The target is a helix-turn-helix domain-containing protein from Pseudomonadota, with the sequence: MNKATSAEVFPPGEFLREELEARHWTQTELAGIIGCPVRIINKIILGKKSITQKIAIQLGESLGTGPEVWMNLESQFQFSKHAVLASDHR

The starting binder is a nanobody, with the sequence: EVKLVESGGGLVQPGGSLRLSCAASGSISRFYIMGWYRQTPGKQRDLVADITGSGRTRYGDSVKGRFTISRDNTKNTVYLQMNSLKPEDTAVYYCYGFDLYSGNYWGQGTQVTVSS

This is the structural model for those sequences.
């Protein structure tokens, strides 16, 4: 684990928010495109729900990114969150 | 090949101002995040500020209220306006960019020295 060269990591939902804003899509429109409830999209964007493999596939297809980008972002976030919690105890 | 090129560093007196710029060149159409980190000898790089493509910002505690980050997405360029500079702001300032597909990019750094 190497913290010295890492930038501070955003939750994966922040990247999804940025992608929607670039496309001028609402969360409701994305939910409709991928066929999931809008509350799932909202929770991911707020950082309250992890991106599962199923969701990563759906996002990858609808956004043209492929699924692995979203799984990698989730993995990087979970790794950074555990590293931060280890150093930021109470 | 993608490069981040910083400019605007230098020597300034306490209380003075500097404006850093960082332009991205190459095939990346838009970084999701651009920003600035700084490093003094013997210490880790610390976040100074970063900004998303939609304009959401984060600032390090020691620079809030004195530094302002902004970006121009059409030029793939990020700026840091540094006001009310203090000797403790002396550091090498590194431009940072994050691309969704290819990951992290760092500039070579520009020296900022705040000294009377």
């Amino acid at each position: 684990m190497n913290k010295a060269t890492s930038a501070e990591v955003f939750p994966p939902g922040e990247f999804l928010r940025e992608e929607l804003e670039a496309r001028h899509w609402t969360q409701t429109e994305l939910a409709g495109i991928i066929g999931c409830p809008v509350r799932i999209i909202n929770k991911i964007i707020l950082g309250k729900k992890s991106i599962t493999q199923k969701i990563a596939i759906q996002l990858g297809e609808s956004l043209g990114t492929g699924p692995e980008v979203w799984m990698n972002l989730e993995s990087q976030f979970q790794f950074s969150k555990h590293a931060v919690l280890a150093s930021d105890h109470r | 090949e993608v490069k981040l090129v910083e400019s605007g560093g230098g020597l300034v007196q306490p209380g003075g101002s500097l404006r850093l710029s960082c332009a991205a060149s190459g095939s990346i159409s838009r970084f999701y995040i651009m920003g600035w980190y700084r490093q003094t000898p013997g210490k880790q790089r610390d976040l100074v500020a970063d900004i998303t493509g939609s304009g959401r910002t984060r600032y390090g505690d020691s620079v809030k209220g004195r530094f302002t980050i902004s970006r121009d997405n059409t030029k793939n360029t990020v700026y840091l306006q540094m006001n009310s500079l203090k000797p403790e702001d002396t550091a090498v300032y590194y431009c940072y960019g994050f691309d969704l597909y290819s990951g992290n990019y760092w500039g070579q750094g520009t020296q900022v020295t705040v000294s009377s």

Residues are numbered sequentially along each chain, not by an antibody scheme. The site on the target comprises a loop bearing E8 and F10, a helix in which F15 lies among the acidic E14, E18, E19 and E21, and a hydrophobic helical patch around V69 and L73. All structures and effects on binding described here are computed, not measured. Each mutant is made from, and compared with, the best design so far, termed the baseline.

The first mutant carries R56I in CDR2, where the arginine forms salt bridges with target E14, E18 and E21 while lying against the like-charged R17. It is a poorer predicted binder than the starting design. No reliable pose emerges, but isoleucine cannot pair with carboxylates, and that loss probably outweighs any relief of repulsion.

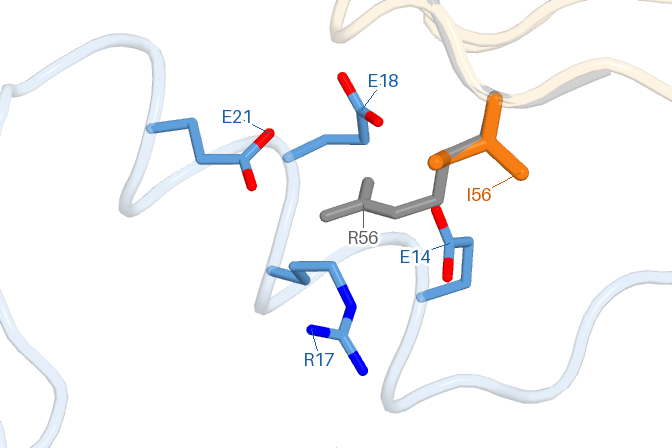
Binder substitution R56I is laid onto the baseline pose beside target E14, R17, E18 and E21, with the old side chain gray, the new one orange and target residues blue. Each close-up shows one of several predicted models, with close polar atoms joined by dashes; only those that persist from model to model count as bonds in the text.

T52K and S54F together alter two small CDR2 residues: T52 rests on target F10 and hydrogen-bonds to E18, while S54 bonds to E18 and E21. The pair is predicted to diminish binding. The new side chains cannot be placed with confidence; lost hydroxyl groups or added bulk at either position could be responsible.

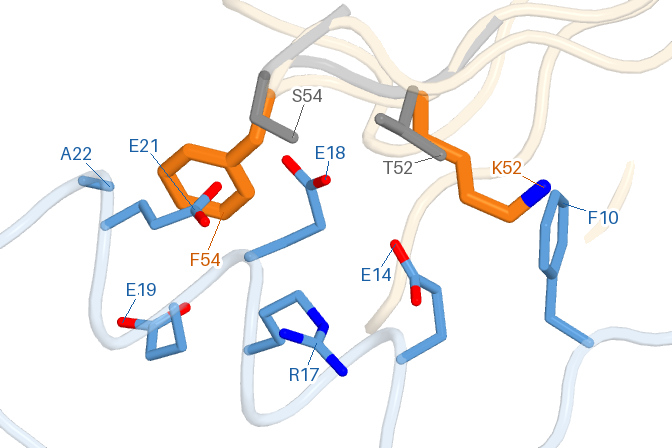
T52K and S54F are overlaid on the baseline pose, near target residues including F10, E18 and E21.

The next mutant combines R58K with F98L. In CDR2, R58 forms a salt bridge with target E8 and lies on F10; in CDR3, F98 contacts target F15 and L73. The modelled interaction gets weaker, and its geometry is uncertain. Charge and hydrophobicity are conserved, which suggests that shape or reach matters at one or both positions.

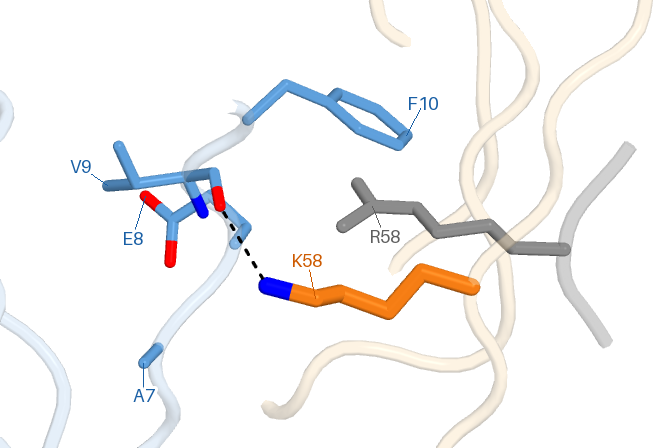
R58K is shown with target A7, E8, V9 and F10.

L100N replaces a CDR3 leucine that sits against target F15, V69 and L73. This mutant is predicted to bind more weakly. Its contacts are unresolved, although a polar amide would plausibly pay to shed water on this nonpolar surface and gain little in return.

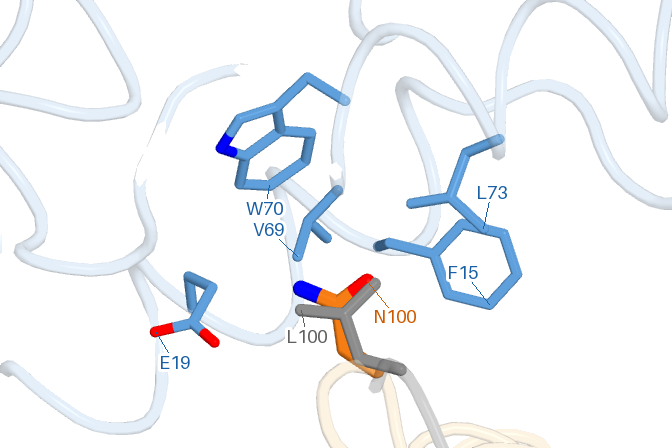
L100N appears among target F15, E19, V69, W70 and L73.

R56Y returns to the arginine that bridges target E14, E18 and E21. The substitution is predicted to weaken binding, and yields no dependable model of the complex. Tyrosine can donate a hydrogen bond but, like isoleucine, is uncharged, so positive charge appears valuable in this pose.

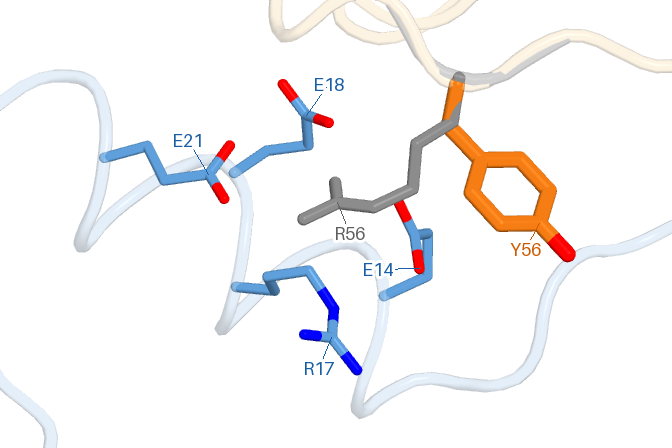
R56Y is superimposed on the baseline pose beside target E14, R17, E18 and E21.

Y59K changes a CDR2 residue that has no persistent contact with the target. The mutant is a better predicted binder and becomes the baseline. The nanobody shifts its pose, yet K59 also lacks a steady partner on the target, so direct contacts do not explain the gain.

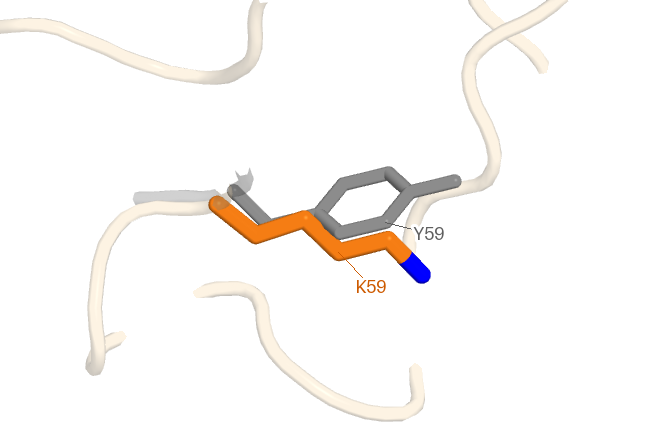
Y59K is shown with no target residue close enough to be drawn.

On this background, R56K is paired with Y96A. Binder R56 still engages the three target glutamates, and Y96 in CDR3 touches target A7. The modelled interaction gets much weaker, with no trustworthy pose. Lysine may be unable to span several carboxylates as a guanidinium group does, or alanine may leave a gap; the two effects cannot be separated.

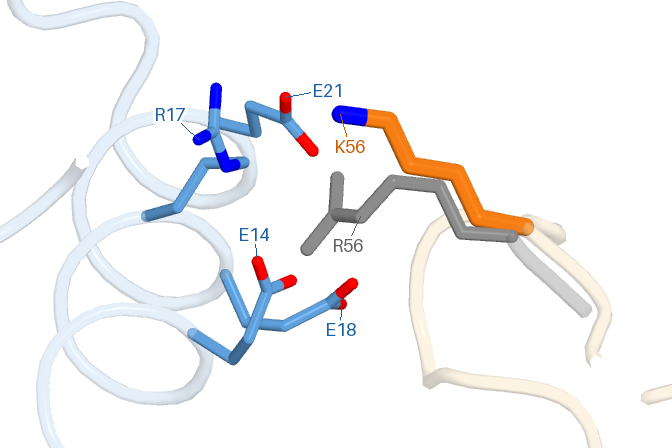
R56K is laid onto the baseline pose with target E14, R17, E18 and E21.

R58D and L100A replace an arginine that now rests only on target F10 and the leucine covering target F15, V69 and L73. The result is a far poorer predicted binder whose placement is uncertain. Both substitutions remove packing surface, and the aspartate might also be repelled by target E8.

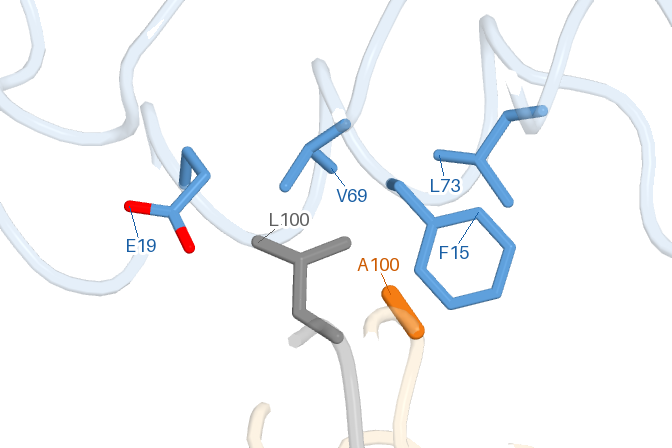
L100A is shown against target F15, E19, V69 and L73.

Another mutant joins Y32H to Y96N. In CDR1, Y32 lies across target F15, E18 and E19 and hydrogen-bonds to E19, while binder Y96 contacts target A7. Predicted binding is essentially unchanged, and the baseline is retained. In a shifted pose, H32 keeps the F15 contact and the E19 bond, N96 has no stable partner, and binder L100 leaves target L73. Binder Y101 gains hydrogen bonds to target E19 and R23, which may offset the losses.

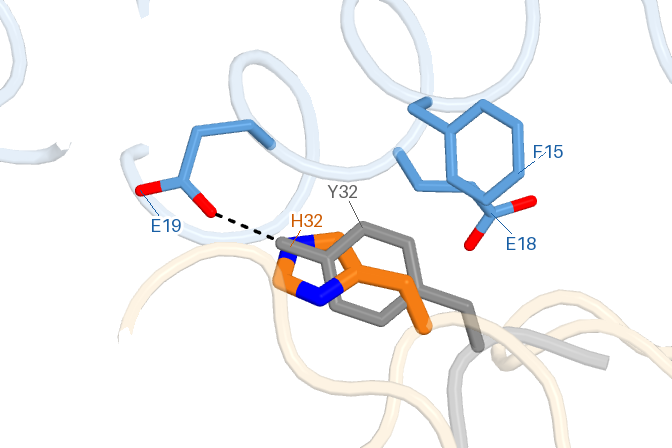
Y32H is shown beside target F15, E18 and E19.

Y32S alone removes the same tyrosine from target F15, E18 and E19. It is predicted to boost binding greatly and is carried forward with Y59K. S32 touches only F15, and the pose shifts: binder T52 and S54 gain hydrogen bonds to target E14, and binder R56 reaches target F10 and escapes the like charge of R17. Binder L100 meanwhile loses target F15 and L73. The benefit is probably indirect, with the smaller side chain letting CDR2 settle more favorably.

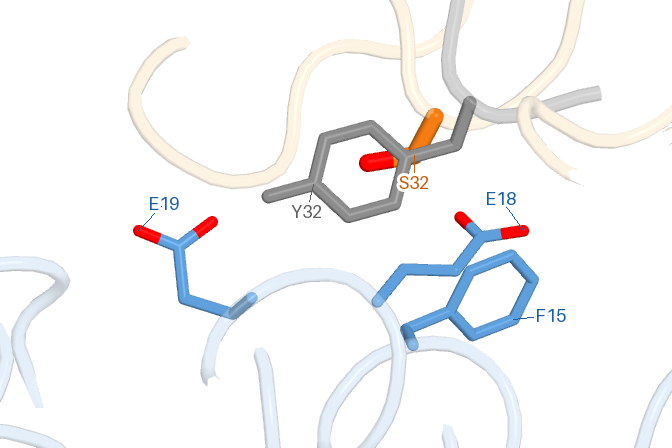
Y32S is drawn with target F15, E18 and E19.

R58S shortens an arginine that, in the new baseline, lies against target E8 and F10. The mutant is predicted to bind more weakly. S58 retains the F10 contact and bonds to the E8 backbone, but the nanobody moves. Binder T52 and S54 lose their bonds to target E14, binder R30 loses a salt bridge with target E19, and binder R56 again approaches target R17. The long arginine may therefore help to hold the favorable orientation.

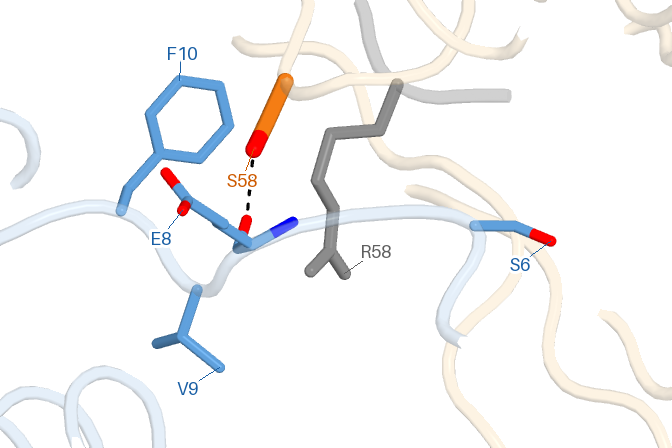
R58S appears with target S6, E8, V9 and F10.

L100N is now made in a different setting, with the leucine contacting target E19, T65, V69 and W70. It is predicted to weaken binding sharply. No convincing pose results, but the agreement with the earlier L100N mutant suggests that this position needs nonpolar packing in either orientation.

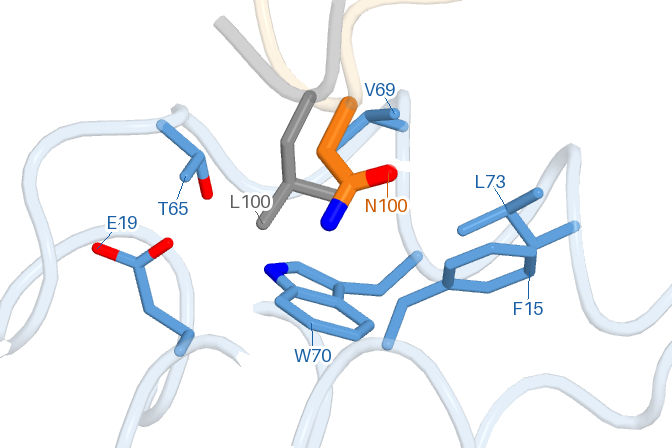
L100N is overlaid on the baseline pose among target residues including E19, T65, V69 and W70.

F98L and L100Y together rearrange the hydrophobic face of CDR3, where F98 meets target V69 and L73, and L100 meets target E19, T65, V69 and W70. The modelled interaction becomes far weaker, leaving the new contacts undetermined. A smaller residue at 98, a larger one at 100, or both may spoil the fit.

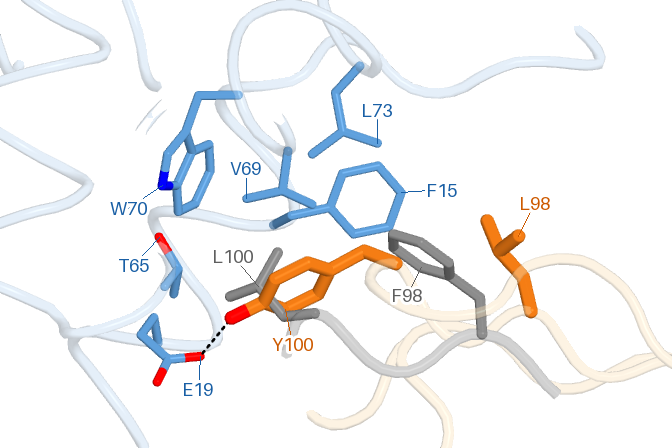
L100Y and F98L are shown with target F15, E19, T65, V69, W70 and L73.

S54E is next combined with L100Y. Binder S54 hydrogen-bonds to target E14, R17 and E18, and L100 occupies the same patch beside target V69 and W70. This mutant is a much poorer predicted binder and cannot be reliably positioned. Glutamate would face two acidic neighbors, and tyrosine may crowd its site, though neither substitution is tested alone.

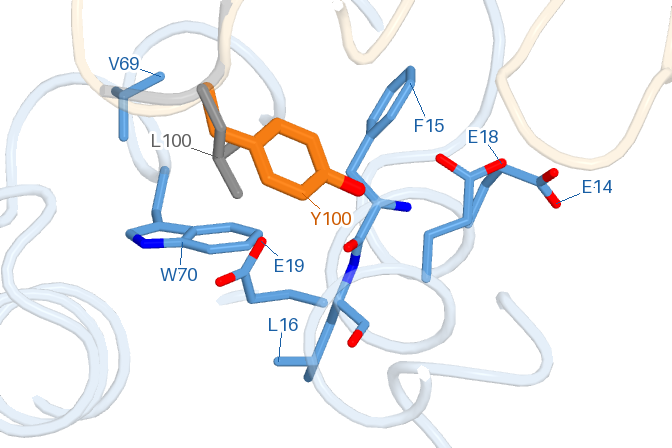
L100Y is laid onto the baseline pose near target residues including F15, E19, V69 and W70.

S32N and R56L change the serine on target F15 and an arginine that now lies against target F10 and E14, forming a salt bridge with E14 alone. Together they are predicted to strengthen binding, and both enter the baseline. N32 keeps the F15 contact and L56 stays against F10 and E14. Binder L100 exchanges target T65 for F15, while binder T52 loses its bond to target E18. Neither substitution can be credited alone. An uncharged residue 56 is plausibly tolerated here, unlike before, because the position has moved from the glutamate cluster toward an aromatic ring.

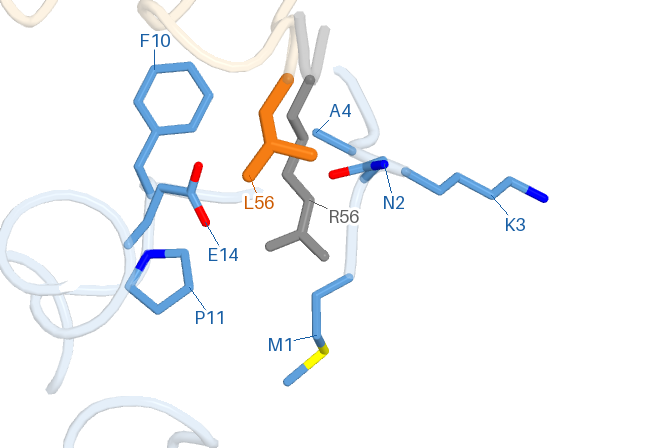
R56L is shown with target F10, P11, E14 and the N-terminal residues M1 to A4.

I33W enlarges a CDR1 residue that contacts both target F10 and F15. The substitution is predicted to diminish binding greatly. W33 keeps both contacts and reaches target L73, and binder R30 gains a salt bridge with target E18, so the contacts do not account for the decline. Strain from accommodating the indole ring is one possibility.

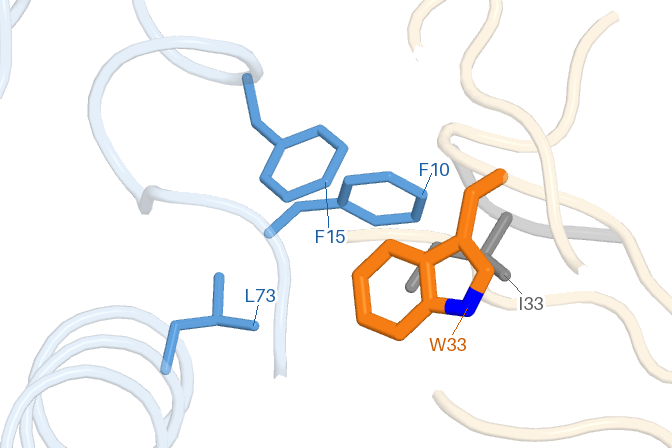
I33W appears beside target F10, F15 and L73.

The best design overall carries Y32N, R56L and Y59K. Its interface is modelled with confidence, and it is predicted to bind far more tightly than the starting nanobody. Its sequence is: EVKLVESGGGLVQPGGSLRLSCAASGSISRFNIMGWYRQTPGKQRDLVADITGSGLTRKGDSVKGRFTISRDNTKNTVYLQMNSLKPEDTAVYYCYGFDLYSGNYWGQGTQVTVSS

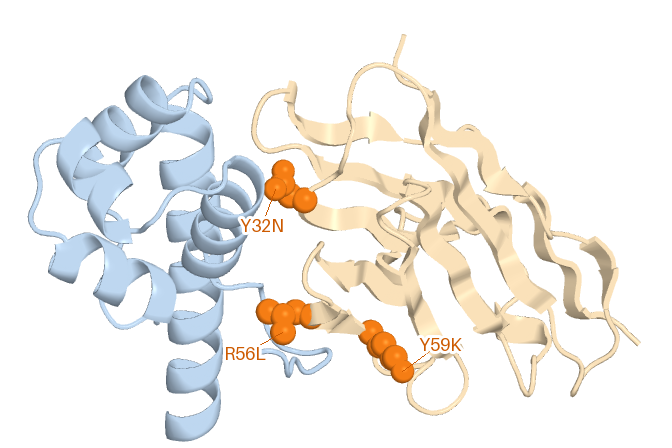
The whole final complex is shown with the target pale blue, the binder pale orange and the side chains that differ from the start as orange spheres.

The predictions favor a binder that covers target F10, F15 and the neighboring hydrophobic patch with closely fitting side chains. Binder I33 and T52 span both phenylalanines, and binder D50, L56 and R58 also contact F10, with the long arginine extending along target E8 and V9. In CDR3, an aromatic F98 meets target V69 and L73, and an aliphatic L100 meets target F15 and W70. Hydrogen bonds border this core: binder G53 and the small, polar S54 engage target E18 through their backbones, S54 also bonds to target E14, binder Y101 to target E19, R23 and the L63 backbone, and framework D61 to target S6.

Elsewhere on the binder, the predictions favor a small polar residue over tyrosine at 32, and lysine at 59 for reasons the contacts leave open. Position 56 depends on the pose, preferring arginine when it faces the glutamate cluster and accepting leucine, alongside N32, once it lies on target F10. Substitutions to avoid are tryptophan at 33, serine at 58 and asparagine at 100. Evidence from paired substitutions also argues, less directly, against bulky or charged residues at 52 and 54 and against resizing the hydrophobic residues at 98 and 100.